# Tuning a minibinder against a DUF3006 domain

The starting design is a 93-residue minibinder that cradles the C-terminal helix and tail of its target, a DUF3006 domain-containing protein from Bacillota (possibly just one domain of it).

Target: MTYIVDRIEGRLAVCEKEDGSFVDIPLDELPFGVKAGDVLSVKDNVINLDKVATKERKEKMNEIMKDMWE

Starting binder: QNHYSASDNVYAYKGGKQVKVKPEKAEALLEVLSVKSEKGYTARRETDEDGEEVDFVIFDASKVSDKEREEVLARVDRALKEGKKPFDVIKNQ

Predicted starting complex, target first:
Amino acid sequence: MTYIVDRIEGRLAVCEKEDGSFVDIPLDELPFGVKAGDVLSVKDNVINLDKVATKERKEKMNEIMKDMWE
Amino acid sequence: QNHYSASDNVYAYKGGKQVKVKPEKAEALLEVLSVKSEKGYTARRETDEDGEEVDFVIFDASKVSDKEREEVLARVDRALKEGKKPFDVIKNQ
Repeated sequence: MTYIVDRIEGRLAVCEKEDGSFVDIPLDELPFGVKAGDVLSVKDNVINLDKVATKERKEKMNEIMKDMWE
Repeated sequence: QNHYSASDNVYAYKGGKQVKVKPEKAEALLEVLSVKSEKGYTARRETDEDGEEVDFVIFDASKVSDKEREEVLARVDRALKEGKKPFDVIKNQ
């Protein structure tokens, strides 16, 4: 299952689940350096940064933003 | 199927003020930024290639009326006048 990090608040990552609900995850349970926009993979109670999905999401957003302004 | 309608549901903010995005970018923005919350609106934060923060306020038209959208945008505008940013005042809870 997949979470997207919405924001960091203090020592918690506020994450959006696939169903649109939110869960707060202590940063101590996450890889170092997790930030807003990162995609997390949750499998067998292990939470990892999905580097491929994170990169793909950022690249898509960057492409959209390159000529986005009127 | 109205491209005009999609542009009514995404708003971008940079440098403390709303900045117009091209209407043809609205569908792609909504797809990537995604509104899944039951209240039908959320704020997202991205960083452009120059390292500047860009906040988006996005709406799901099936859950949020035009009046509700105007009220949320007015709340955002008041926050901007106080030196706050949309992402910091629109929480997804």

The binder's first helix and sheet cover a hydrophobic stripe formed by target M61, I64, M65, M68 and W69. Binder R44 and the C-terminal loop reach charged strand residues, including target D6, R7 and E9. All structures and binding effects here are computed predictions, with no laboratory test behind them.

Each mutant is compared with the parent sequence, meaning the best design so far. Residues belong to the binder unless labelled as the target's.

## V19->R, E24->K and L30->M

Loop residue V19 rests on target W69, while E24 and L30 in the first helix have no steady target contact. Together, these substitutions are predicted to boost binding and are carried forward. R19 keeps the tryptophan contact and K14 joins it. Long cationic side chains suit aromatic rings, which may explain the gain, though no substitution is isolated.

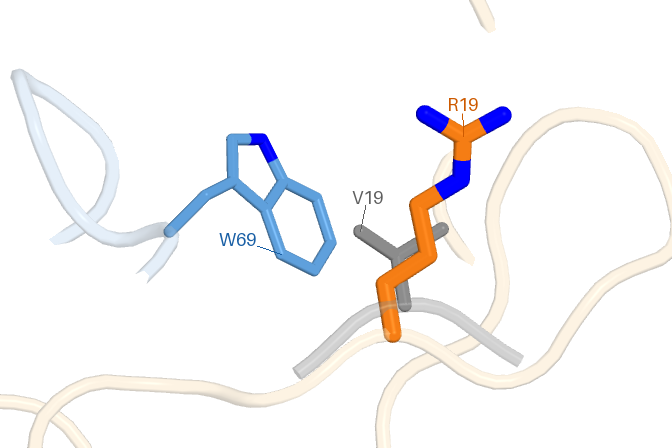
V19->R beside target W69, with the old side chain gray, the new one orange and the target blue. In every panel, a dashed line is a polar contact in that particular model; the description keeps to bonds found in a majority of the models.

## V32->L and V54->I

V32, in the first helix, touches target K60, M61 and I64, and V54, on the third strand, touches target M65 and W69. The mutant ranks lower. L32 keeps its partners, but I54 loses target M65 and R44 loses its salt bridge to target D6. The added bulk may disturb the fit.

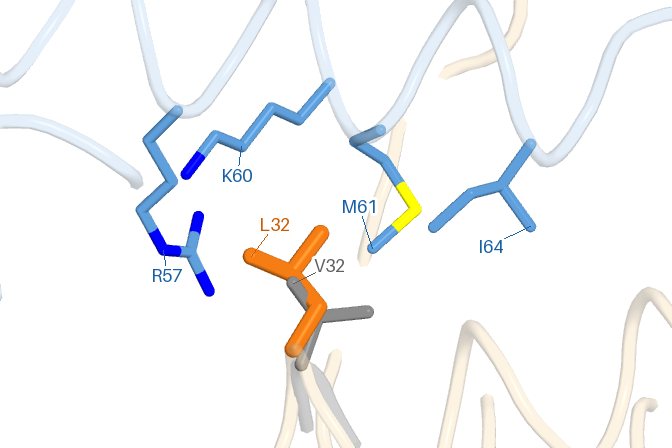
V32->L with target R57, K60, M61 and I64.

## N2->S and V32->L

The same change at V32 now accompanies one at N2, a loop residue outside the interface. This pair is expected to reduce affinity. L32 additionally reaches target R57, but E46 loses its salt bridge to that arginine, and the backbones of F87 and I90 release target R7, plausibly a poor trade.

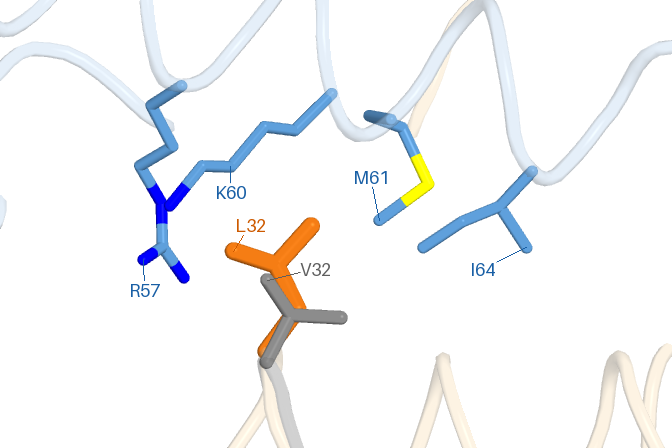
V32->L near target R57, K60, M61 and I64.

## N2->S and V54->I

Here N2 changes alongside V54, which lies against target M65 and W69. The ranking is essentially unchanged, so the parent sequence stays. I54 retains only the tryptophan, while E49 picks up target N62. Since either substitution fares worse with V32->L, leucine looks like the liability in those pairings.

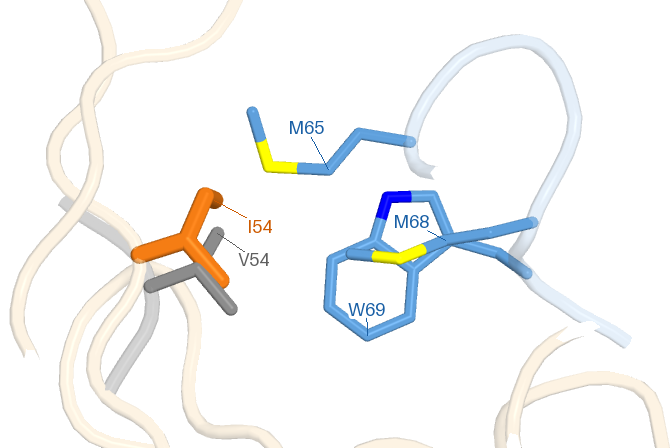
V54->I with target M65, M68 and W69.

## L29->A, F87->M and I90->T

L29, in the first helix, contacts target M61 and I64. In the C-terminal loop, F87 lies against target D6 and R7, and both its backbone and that of I90 hydrogen-bond to the arginine. The mutant comes out far behind in the prediction. The binder shifts position, A29 loses target M61, and both hydrogen bonds disappear. Trimming two contact patches at once probably removes too much support.

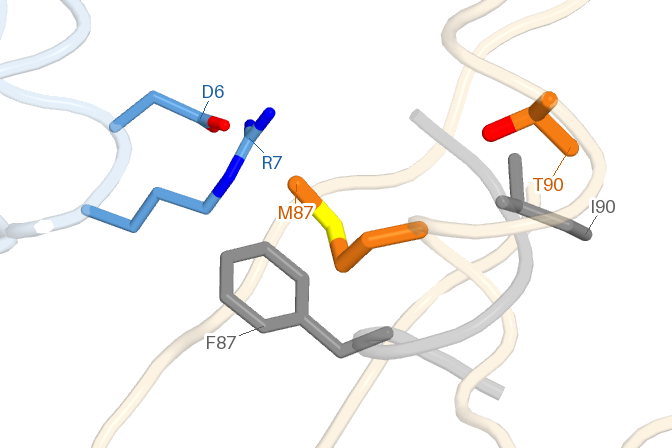
F87->M and I90->T beside target D6 and R7.

## A26->V and V32->L

Within the first helix, A26 has no steady target partner, whereas V32 meets target K60, M61 and I64. Enlarging both is predicted to weaken binding. L32 keeps those contacts, but L29 trades target M61 for M68, and F87 and I90 lose their bonds to target R7. The cost may therefore arise away from the substituted sites.

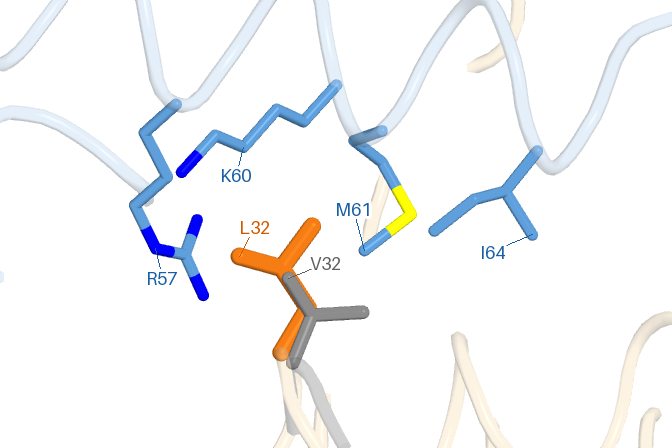
V32->L alongside target R57, K60, M61 and I64.

## V57->I and F87->Y

V57 is a third-strand residue off the interface, and F87 sits on target D6 and R7. This mutant ranks lower. Y87 hydrogen-bonds to target D6, but N92 loses its own bond there, I90 releases target R7, and K91 exchanges target E9 for D6. The new hydroxyl seems to compete with an existing polar network.

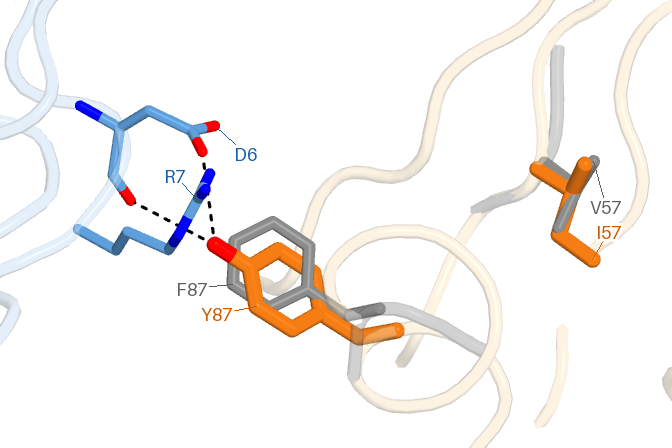
F87->Y and V57->I with target D6 and R7.

## L29->M and F56->N

L29 covers target M61 and I64, while F56, on the third strand, covers target M68. The pair is predicted to diminish binding sharply. M29 moves from target M61 to M68, and N56 has no lasting contact. Losing an aromatic ring beside methionine is a likely cost, although M29 may contribute.

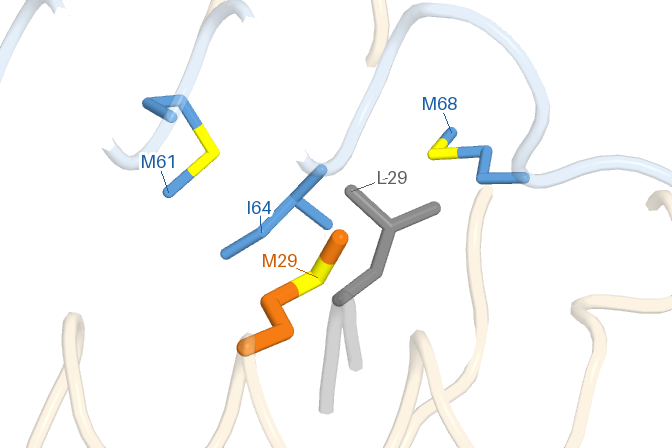
L29->M with target M61, I64 and M68.

## V32->L and V57->I

V32, against target K60, M61 and I64, now changes together with noncontacting V57. The mutant comes out ahead in the prediction and becomes the parent sequence. L32 has the same partners, and the only addition is N92 against target D6, which hardly explains the gain. Both substitutions lost in other combinations, suggesting that their effects depend on context.

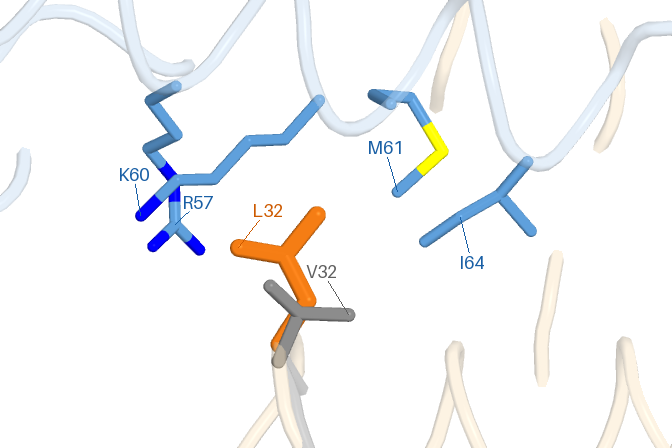
V32->L beside target R57, K60, M61 and I64.

## Y13->F, L29->I and E70->A

L29 touches target M61 and I64, while Y13 (first strand) and E70 (second helix) lack steady target contacts. The trio is expected to enhance affinity and is kept. I29 touches only target I64, and Q93 gains a contact with target V14 and a hydrogen bond to target D24. These may help, but the credit cannot be divided.

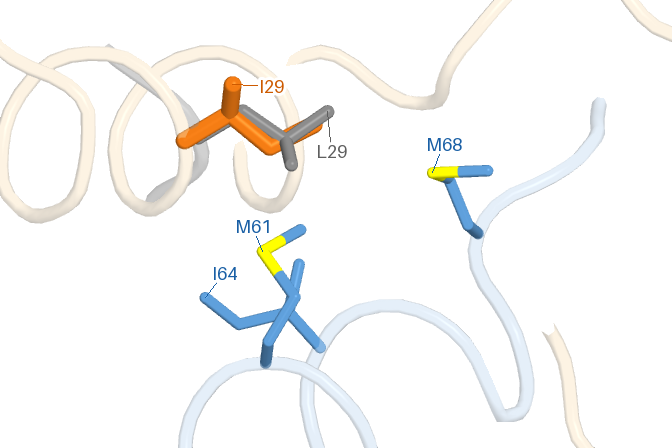
L29->I with target M61, I64 and M68.

## L33->D and E46->R

L33, in the first helix, rests on target M61. E46, on the second strand, forms a salt bridge with target R57 and touches target M61 and M65. The mutant ranks far lower. D33 pairs with target R57 but abandons the methionine, and R46 sits close to that same arginine. Lost hydrophobic cover and charge repulsion probably outweigh the new bridge.

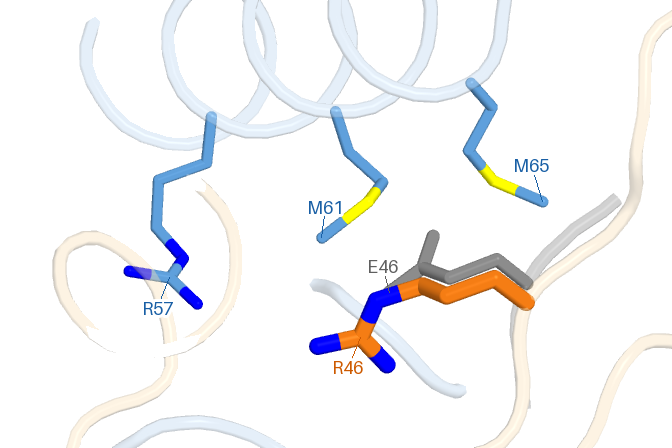
E46->R with target R57, M61 and M65.

## A12->R and I29->L

A12, on the first strand, contacts target W69, and I29 contacts target I64. These substitutions are predicted to weaken binding greatly. R12 reaches target M68 and W69, but V21 loses the tryptophan and K20 loses its backbone pairing with target E70. Leucine, which regains target M61, served in earlier parent sequences, so crowding by arginine is the likelier cause.

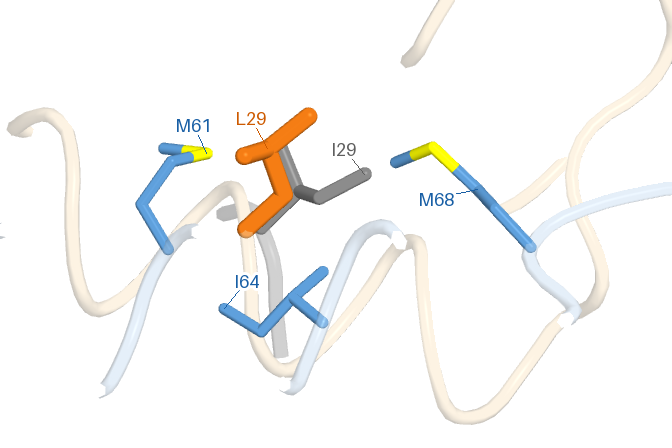
I29->L with target M61, I64 and M68.

## S37->A, D48->V and F87->M

Loop residue S37 grazes target G20, second-strand D48 grazes target M65, and F87 holds target R7. The mutant falls far behind in the prediction. V48 settles on target M65 and M87 lies against target D6 and R7, but positions 87 and 90 lose their backbone bonds to the arginine. Both F87->M mutants share this loss, hinting that the ring positions the loop.

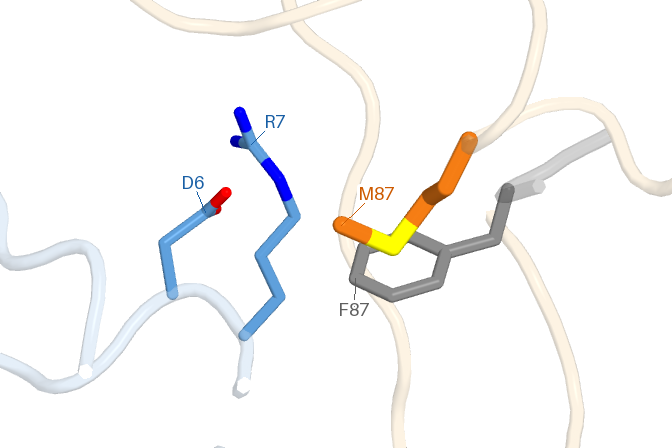
F87->M beside target D6 and R7.

## E46->R and K91->R

E46 pairs with target R57, and loop residue K91 pairs with target E9 near target R7. The two arginines are expected to reduce affinity. R91 reproduces the lysine's contacts, whereas R46 faces a like charge and loses target M65. That points to the charge reversal as the main cost.

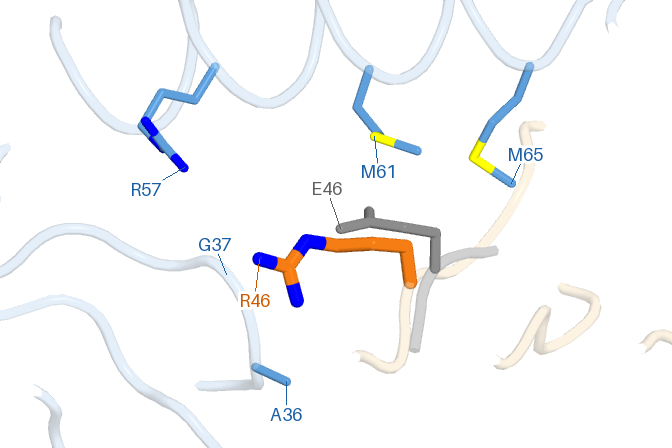
E46->R near target R57, M61 and M65.

## A28->F and L33->V

Along the first helix, A28 meets target I64 and L33 meets target M61. This mutant ranks much lower. F28 finds no extra partner, V33 scarcely reaches the methionine, and R44 loses its bridges to target D6 and E16. Adding bulk at one site while removing it at another may unsettle the helix.

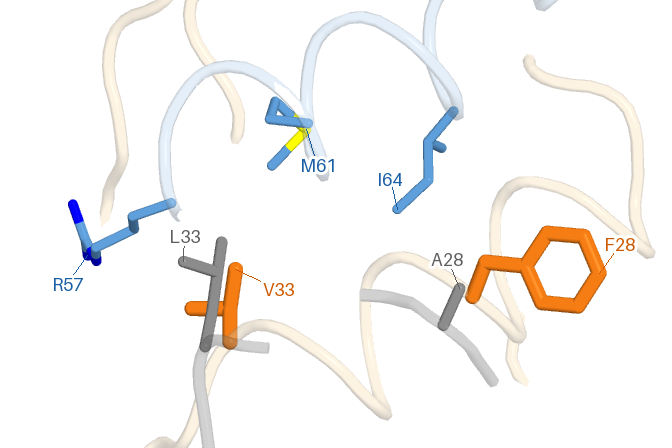
A28->F and L33->V with target R57, M61 and I64.

## A26->V and V54->I

A26 has no steady contact, and V54 touches target M65 and W69. The combination is predicted to strengthen binding and enters the parent sequence. I54 again keeps only the tryptophan, but D48 now covers target M65, K22 meets target D67, and the K36 backbone bonds to target E16. Such compensation might explain why isoleucine fares better here than before.

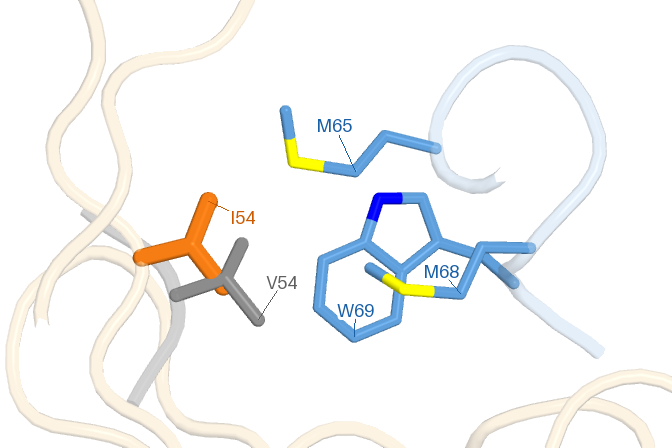
V54->I beside target M65, M68 and W69.

## I29->H and S37->Y

I29 sits on target I64, while S37 only brushes target G20. The prediction puts this mutant far behind. H29 still touches the isoleucine, but A28 loses it and K25 loses its bond to that residue's backbone. Y37 finds no stable partner. A polar ring probably fits this hydrophobic patch poorly, though tyrosine could share the blame.

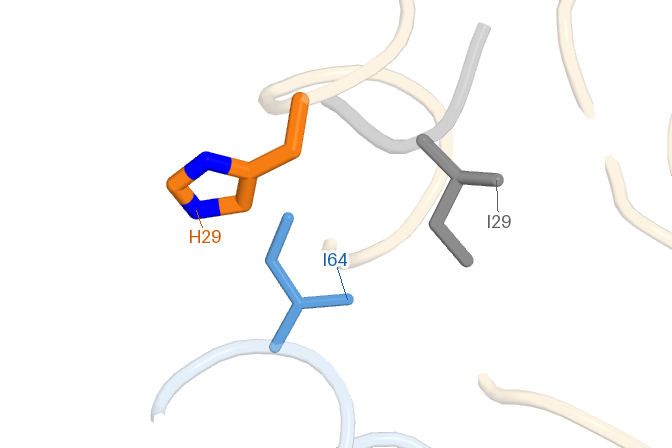
I29->H beside target I64, with the old binder laid onto the new pose.

## The best design and what this target wants

The best design carries Y13->F, V19->R, E24->K, A26->V, L29->I, L30->M, V32->L, V54->I, V57->I and E70->A. It ranks far higher than the start, and its interface is predicted with confidence.

Final binder: QNHYSASDNVYAFKGGKQRKVKPKKVEAIMELLSVKSEKGYTARRETDEDGEEIDFIIFDASKVSDKERAEVLARVDRALKEGKKPFDVIKNQ

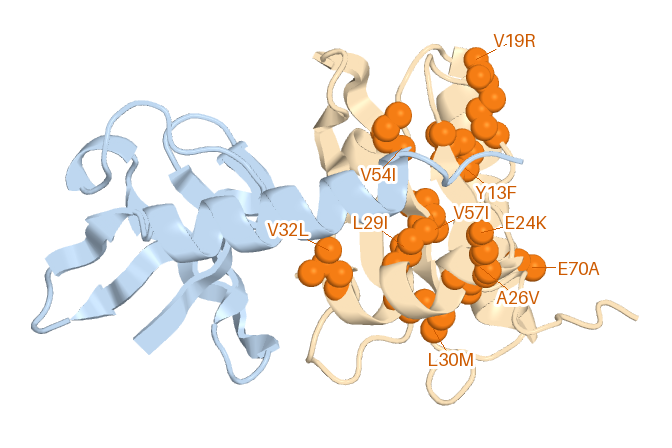
The final complex, with the target pale blue, the binder pale orange and substituted side chains as orange spheres.

The predictions favor closely fitted hydrophobic cover for target M61, I64 and M68: a small residue at binder position 28, aliphatic ones at 29, 32 and 33, and an aromatic at 56. Around target W69, they favor small A12, aliphatic V21 and I54, and long K14 and R19, leaving the backbones of K20 and K22 free to pair with the target's tail.

Among polar contacts, they favor an acid at 46 facing target R57, R44 against target D6 and E16, and a base at 91 for target E9. Phenylalanine is preferred at 87, where the loop backbone holds target R7.

Mutants with bulk at 12 or 28, polar residues at 29, 33 or 56, a positive charge at 46, or a replacement for F87 all rank lower. These substitutions always came with others, so each warning is an inference, and even conservative changes need judging in the sequence that will carry them.